# Editing an antibody against heterocyst ferredoxin

The target is the heterocyst ferredoxin of Nostoc sp., a small iron-sulfur protein that carries electrons. The site spans an acidic helix and several nearby loops, and the binder is an antibody Fv.

Target sequence: ASYQVRLINKKQDIDTTIEIDEETTILDGAEENGIELPFSCHSGSCSSCVGKVVEGEVDQSDQIFLDDEQMGKGFALLCVTYPRSNCTIKTHQEPYLA

Starting design: VH: QVQLQESGPGLVKPSETLSLTCTVSGFKVGRHDWHWVRQAPGKGLEWLGVIDYLGVTIYNTPFTSRLTISVDTSKNQFSLKLSSVTAADTAVYYCARSQLRYLKHWGQGTLVTVSS VL: EIVLTQSPDFQSVTPKEKVTITCRASQSVGNNLHWYQQKPDQSPKLLIKHATRVLSGIPSRFSGSGSGTDFTLTINSLEAEDAATYYCQQEEGGRFTFGQGTKLEIK

Modelled complex:
């Protein structure tokens, strides 16, 4: 199944809704639609790709960097995060982790 | 839509260099990790090597002296050169993209025959 | 170097039967073990990642189990379209290794 994923970030001039398949990461789906989001490790072991899920459901079971409190606040490593519903995600959220 | 397409000569003479290119669409080649895998007729899959998004290469041990994997960002391609080939290098060659620790996207494969 | 040994190398199978394919790693790989299907004249296709996580679009008759050194791919009611060669794969330190493959044919 595919989901509508709204990516937003005012500073980066991003407010775009794209279609991402449930087996495609948010990072990859964005790139397929011409939106290059930050990354470093691609493996869920660093915070360069972090975003914040403000609405909807995702799967980031492959991530190994964020703690439970950070994930509870909605943070997600977009390089290993898959959509599980229509969702809205703030991008470029690394500055807000701490 | 991510697509990988191998291209190159289907016939290579012994002792010469086998050269293949993988054209990537849907992704920028400099943002991902890229692999070559081959399969001799009737045989299993053999991993040849990877070039990661930082340009660092790792080659399977039997190939370290003969194999070069490189990236051309201007053409959105990555490539394979295998020097000093013999009939044992006859195989279908696949390019592939890894996600985490597995190969998620594969090209269709191209047969390269090493023959006089 | 980690060696993956699959068993059996070849199996001729009747439709609707349960098929079990094993992969044994020479040392522990945790859950870093993935399964691929390759039909004749086609590219390999990822079926199962991290030993047990079946990708969407894969028929529910496919499942994976195991961790550490011993892993199993199960096809719980074989269909004719499942005739293919199956490979396990692991990664360590950036190096990928495939098992030798298990070929399934339909009787």
């Amino acid at each position: 199944a595919s989901y509508q994923v709204r990516l937003i970030n005012k500073k980066q001039d991003i407010d775009t809704t794209i279609e991402i398949d449930e087996e495609t990461t948010i990072l990859d789906g964005a790139e397929e639609n011409g939106i290059e989001l930050p990354f470093s490790c691609h493996s869920g072991s660093c915070s360069s790709c972090v975003g914040k899920v403000v609405e909807g459901e995702v799967d980031q079971s492959d991530q190994i960097f964020l703690d439970d409190e950070q994930m509870g606040k909605g943070f997600a490593l977009l390089c290993v995060t898959y959509p599980r519903s229509n969702c809205t995600i703030k991008t470029h959220q690394e500055p807000y982790l701490a | 839509q991510v697509q990988l397409q191998e291209s190159g000569p289907g016939l290579v003479k012994p002792s010469e260099t086998l050269s293949l290119t993988c054209t990537v669409s849907g992704f920028k080649v400099g943002r991902h990790d890229w692999h070559w895998v081959r399969q001799a007729p009737g045989k299993g899959l053999e991993w040849l090597g990877v070039i990661d998004y930082l340009g660092v290469t790792i080659y399977n041990t039997p190939f370290t002296s003969r194999l070069t994997i490189s990236v051309d960002t201007s053409k959105n391609q990555f490539s394979l050169k295998l020097s000093s080939v013999t009939a044992a290098d006859t195989a279908v060659y696949y390019c592939a993209r890894s996600q985490l620790r597995y190969l998620k996207h594969w090209g269709q494969g191209t047969l390269v025959t090493v023959s006089s | 170097e980690i060696v993956l040994t699959q068993s059996p190398d070849f199996q001729s199978v009747t439709p609707k039967e349960k098929v079990t394919i094993t992969c044994r790693a020479s040392q522990s790989v945790g859950n870093n073990l993935h399964w691929y299907q390759q039909k004749p004249d086609q590219s390999p296709k990822l079926l199962i990642k991290h030993a047990t996580r079946v990708l969407s679009g894969i028929p529910s008759r496919f499942s994976g189990s195991g961790s550490g050194t011993d892993f199993t791919l199960t096809i719980n009611s074989l269909e004719a379209e499942d005739a293919a060669t199956y490979y396990c794969q692991q990664e360590e330190g950036g190096r990928f290794t495939f098992g030798q493959g298990t070929k399934l044919e339909i009787k």

All structures and binding changes described here are computed, and none is a laboratory measurement. HC and LC mark the binder's heavy and light chains, each numbered sequentially rather than by an antibody scheme. Every variant is made from the template, the best design so far, and compared with it.

## Across the target's loops

Should I prioritize HC Y53H, HC Q99E and LC H50R together when choosing which binders to make? Yes, though predicted binding rises only slightly. All three edits enter the template.

In CDR-H2, HC Tyr53 lies against the target from Phe39 to His42. The smaller histidine keeps only the Phe39 contact and a hydrogen bond to the backbone of target Ser40. In CDR-H3, HC Q99E trades a hydrogen bond to the backbone of target Cys79 for one to Tyr82, which HC Tyr102 releases, and puts a negative charge near target Asp28. In CDR-L2, LC Arg50 forms a salt bridge with target Asp62, which histidine only grazes. No single edit can be credited with the gain.

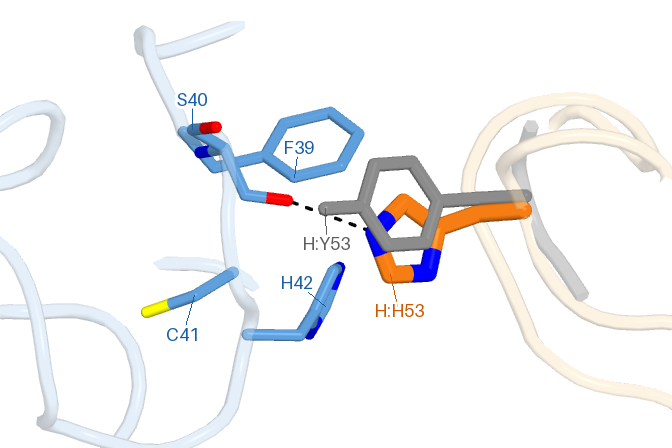
HC Y53H with target Phe39, Ser40, Cys41 and His42, showing the old side chain in gray, the new one in orange and target residues in blue. In every panel, a dashed line is a polar contact in that particular model; the description keeps to bonds found in a majority of the models.

## Around the acidic helix

Is the effect of HC R31N on affinity positive, negative, or null? Strongly negative, the prediction says. In CDR-H1, HC Arg31 forms salt bridges with target Glu31 and Glu36, rests against Phe39 and hydrogen-bonds to the Leu37 backbone, while its own backbone bonds to target His42. Asparagine is short and neutral and may fill this space poorly, but the variant cannot be placed reliably on the target, so its contacts are unknown.

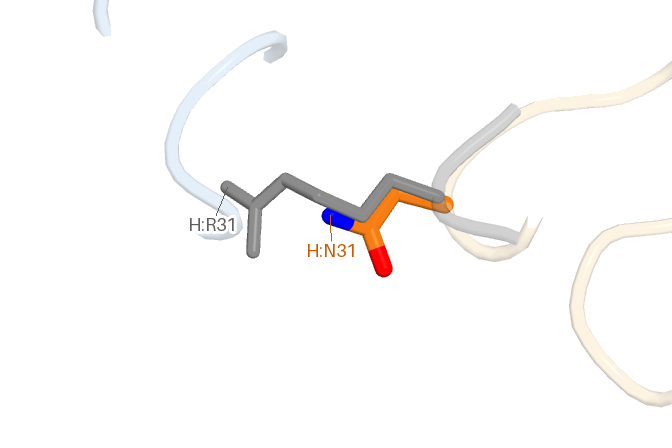
HC R31N, with the previous binder overlaid on the variant's pose.

Will HC R31L, HC L100F and LC S56Q together let the binder engage the target more strongly? No, it is expected to engage far less strongly, and no dependable binding arrangement emerges.

Leucine cannot reproduce the salt bridges of HC Arg31. Phenylalanine adds bulk where HC Leu100, in CDR-H3, fits against target Ser43, Asp62 and Val80. Glutamine lengthens the side chain where LC Ser56, in CDR-L2, hydrogen-bonds to target Glu22 and Glu23. Any of these could contribute, and none is kept.

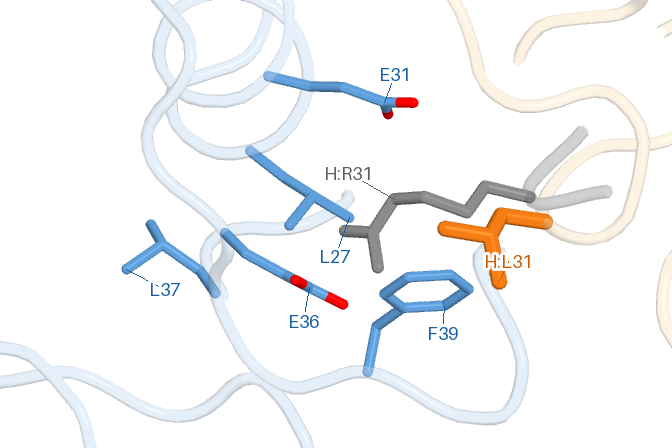
HC R31L with target Leu27, Glu31, Glu36, Leu37 and Phe39.

Should I prioritize a binder combining HC K28S, LC N32Y and LC T52S? No, deprioritize it; predicted binding falls sharply. HC Lys28, in CDR-H1, makes a salt bridge with target Glu36 that serine cannot form. Neither LC Asn32 in CDR-L1 nor LC Thr52 in CDR-L2 touches the target consistently. The lysine edit is therefore the likeliest cause, though the variant's pose is uncertain and the three edits are not separated here.

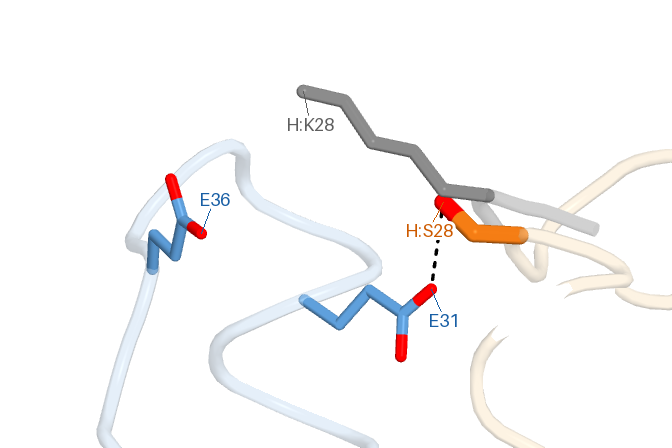
HC K28S with target Glu31 and Glu36.

Is the effect of HC R97Y on affinity positive, negative, or null? Negative, as modelled. At the base of CDR-H3, HC Arg97 forms a salt bridge with Asp28 on the target helix. Tyrosine offers a neutral hydrogen bond instead, and framework residue HC Val2 stops resting against target Glu32. The aspartate appears to prefer a partner of opposite charge, and arginine stays.

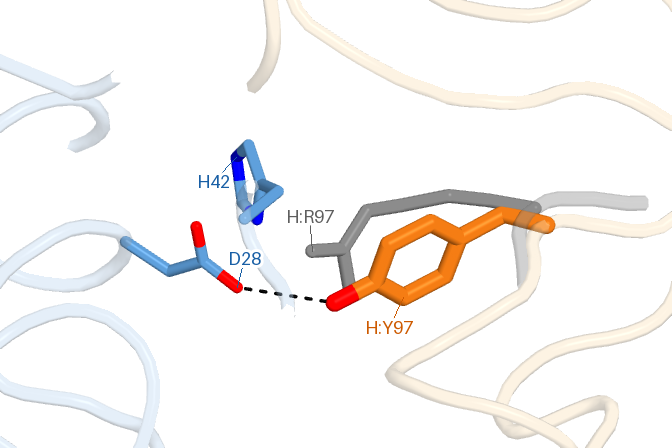
HC R97Y with target Asp28 and His42.

Will HC E99N let the binder engage the target more strongly? No, less strongly, according to the prediction. HC Glu99 hydrogen-bonds to target Tyr82, whereas the shorter asparagine only brushes target Thr25, Asp28 and Tyr82. HC Tyr102 regains its bond to that tyrosine, but HC Arg31 loses its packing against target Glu31 and Glu36, and HC Val2 loses a backbone hydrogen bond to target Glu32. These losses seem to outweigh any relief from removing a like charge beside target Asp28.

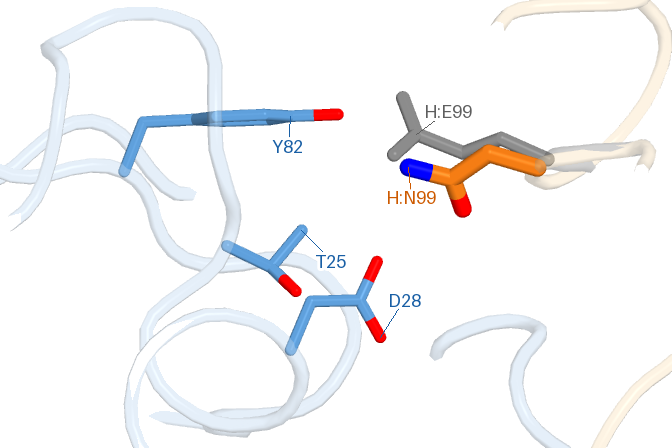
HC E99N with target Thr25, Asp28 and Tyr82.

Should I prioritize HC K28S on its own? No; computed binding falls steeply, and the binder has no trustworthy placement. This edit is thus enough to cause a large loss without its earlier LC companions. Serine could in principle keep the backbone hydrogen bond to target Glu31, so the missing ingredient is probably lysine's reach and charge toward target Glu36.

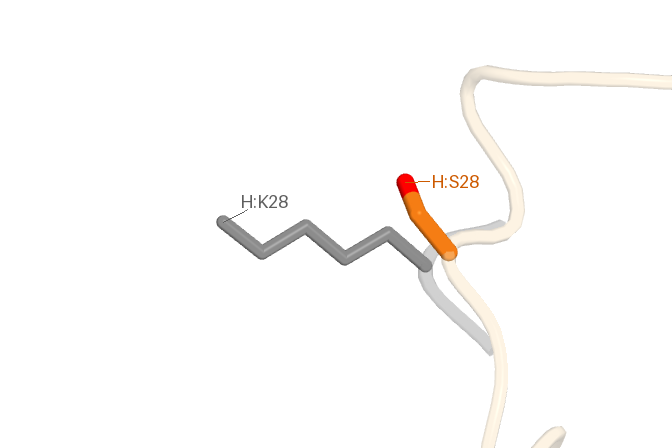
HC K28S, with the previous binder overlaid on the variant's pose.

## Beside target Ser40 and Asp62

Is the effect of HC L54K on affinity positive, negative, or null? Positive in the prediction, and the edit joins the template. HC Leu54, in CDR-H2, has no lasting target contact, and lysine merely skims target Ser40. Elsewhere, LC Arg53 comes near the like charge of target Arg84. These contacts do not explain the gain. One possibility is that lysine suits an exposed position near an acidic protein better than a hydrophobic leucine does.

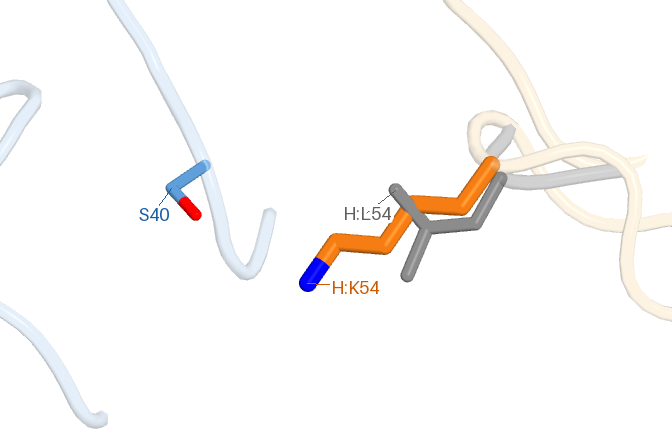
HC L54K with target Ser40.

Will LC R50H let the binder engage the target more strongly? Yes, slightly more strongly as modelled, so the original histidine returns to the template. It replaces arginine's salt bridge to target Asp62 with a hydrogen bond. Meanwhile, LC Arg53 gains a salt bridge to that aspartate and leaves the vicinity of target Arg84, and LC Ser56 adds a hydrogen bond to target Glu23. One arginine may be all this aspartate can usefully accommodate.

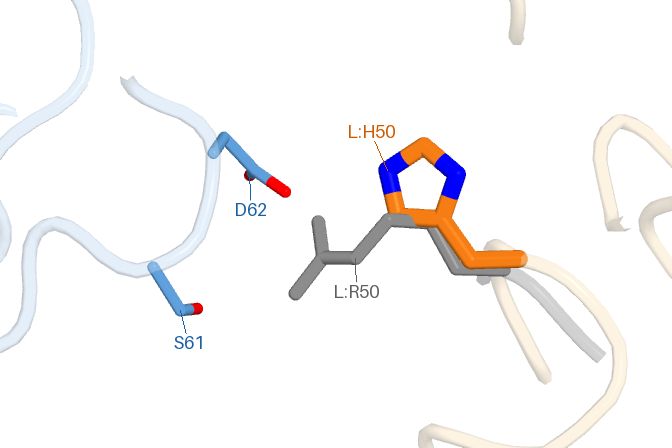
LC R50H with target Ser61 and Asp62.

## The helix and its flanking loops

Should I prioritize HC F27H when choosing which binders to make? No, deprioritize it; expected binding drops a long way. HC Phe27, in CDR-H1, lies against target Asp28, Glu31 and Glu32. Histidine keeps these contacts and even adds a hydrogen bond to target Glu32, while HC His53 packs more widely on its neighboring target loop.

However, HC Val2 loses its hold on target Glu32, and LC Ser56 loses a hydrogen bond to target Glu23. The larger, nonpolar ring may seat this corner of the antibody better, even against an acidic helix.

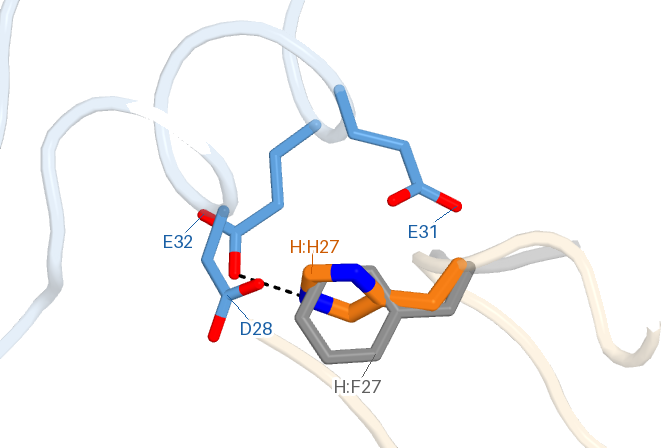
HC F27H with target Asp28, Glu31 and Glu32.

Is the effect of HC E99N on affinity positive, negative, or null now that the template carries HC Lys54 and LC His50? Negative, and this time the predicted loss is large. Asparagine again gives up the hydrogen bond to target Tyr82 for glancing contacts, and HC Tyr102 again takes over that bond. HC Arg31 loses its salt bridge to target Glu36 and its packing on target Glu31, and HC Val2 loses its bond to target Glu32. Both asparagine variants suggest that HC Glu99 helps position residues beyond its own loop.

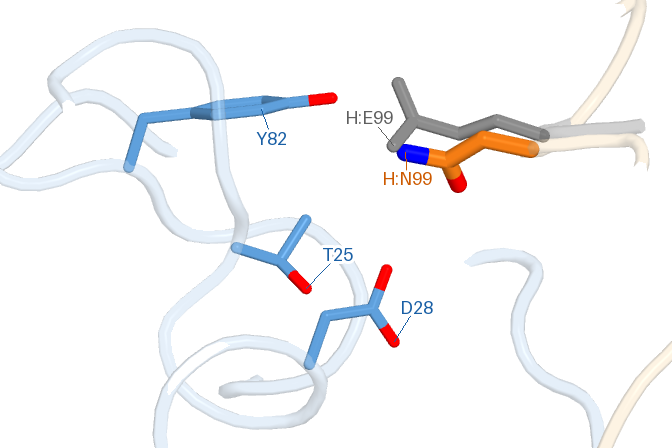
HC E99N with target Thr25, Asp28 and Tyr82.

Will HC K104H let the binder engage the target more strongly? No, the modelled engagement is much weaker. HC Lys104, in CDR-H3, donates a hydrogen bond to the backbone of target Glu23, which histidine scarcely reaches. LC His50 also loses its bond to target Asp62. Lysine's length and positive charge probably both suit this acidic loop, and it remains in the template.

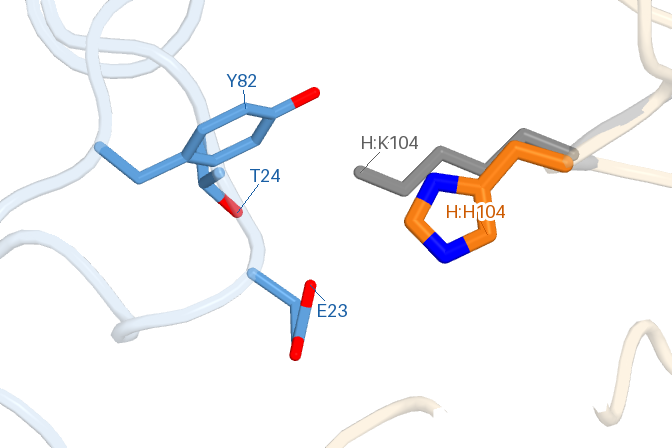
HC K104H with target Glu23, Thr24 and Tyr82.

Should I prioritize HC R31V? No, pass it over; predicted binding falls heavily. Valine retains the packing on target Phe39 and the backbone hydrogen bond to target His42, but loses arginine's links to target Glu31, Glu36 and Leu37. Packing also slips at HC Val2, Lys28 and His53. New contacts from HC Gln1 to target Glu32 and from HC Tyr102 to target Tyr82 apparently cannot compensate.

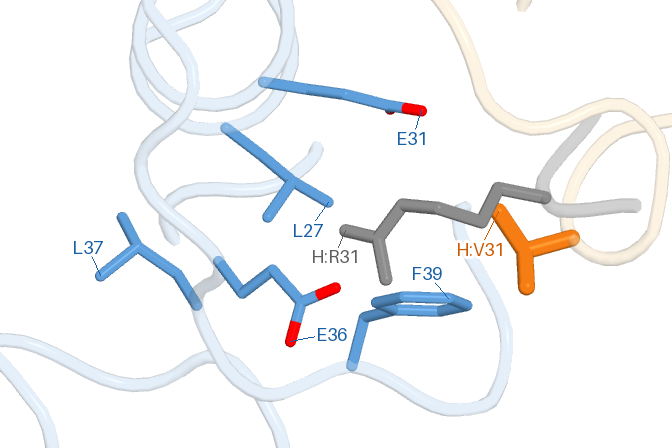
HC R31V with target Leu27, Glu31, Glu36, Leu37 and Phe39.

Is the effect of HC R31H on affinity positive, negative, or null? Roughly null, as computed, so the template keeps arginine. Like valine, histidine holds only the packing on target Phe39 and the backbone bond to target His42. Nearby, HC His53 trades contact with target Phe39 for Cys41.

The salt bridges at this position therefore seem dispensable, and the contacts do not explain why histidine fares so much better than valine. Its flat, polar ring may fill the space in a way that valine and asparagine cannot.

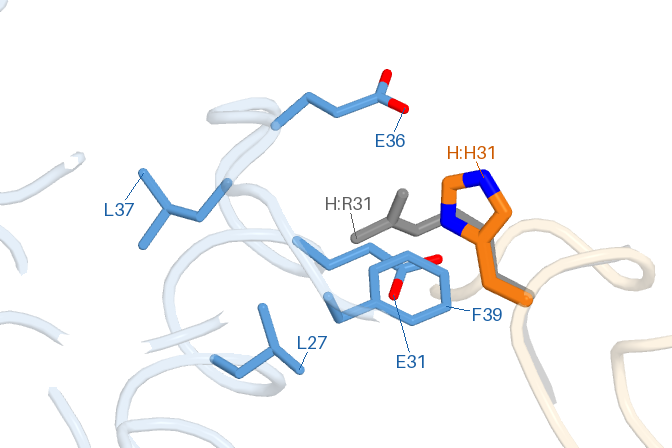
HC R31H with target Leu27, Glu31, Glu36, Leu37 and Phe39.

## The whole interface

The best design carries HC Y53H, L54K and Q99E, with the original LC. It is predicted to bind far better than the starting design, with moderate confidence in the modelled interface.

Final design: VH: QVQLQESGPGLVKPSETLSLTCTVSGFKVGRHDWHWVRQAPGKGLEWLGVIDHKGVTIYNTPFTSRLTISVDTSKNQFSLKLSSVTAADTAVYYCARSELRYLKHWGQGTLVTVSS VL: EIVLTQSPDFQSVTPKEKVTITCRASQSVGNNLHWYQQKPDQSPKLLIKHATRVLSGIPSRFSGSGSGTDFTLTINSLEAEDAATYYCQQEEGGRFTFGQGTKLEIK

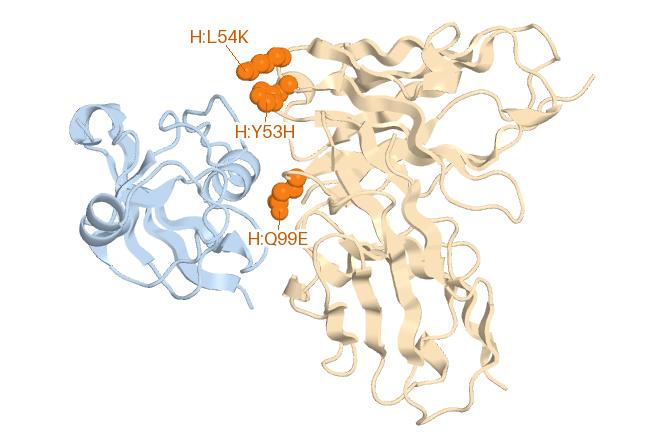
The final complex, with the target in pale blue, the binder in pale orange and side chains that differ from the start as orange spheres.

The predictions favor long, positive side chains at specific places: HC Lys28 toward target Glu36, HC Arg97 toward target Asp28, and HC Lys104 toward the backbone of target Glu23. They also favor phenylalanine at HC 27, arginine or histidine at HC 31, lysine at the peripheral HC 54, and glutamate at HC 99 to reach target Tyr82. Beside target Asp62, LC His50 with LC Arg53 has a slight edge over two arginines. HC His53, HC Leu100 and LC Ser56 also line the interface, but no variant isolates their preferences.

The predictions argue against shortening HC Lys28 or Lys104, putting tyrosine at HC 97 or histidine at HC 27, and using asparagine or valine at HC 31. They also disfavor asparagine at HC 99, even though it removes a like charge. An added hydrogen bond or a relieved repulsion needs weighing against what shifts elsewhere in the interface.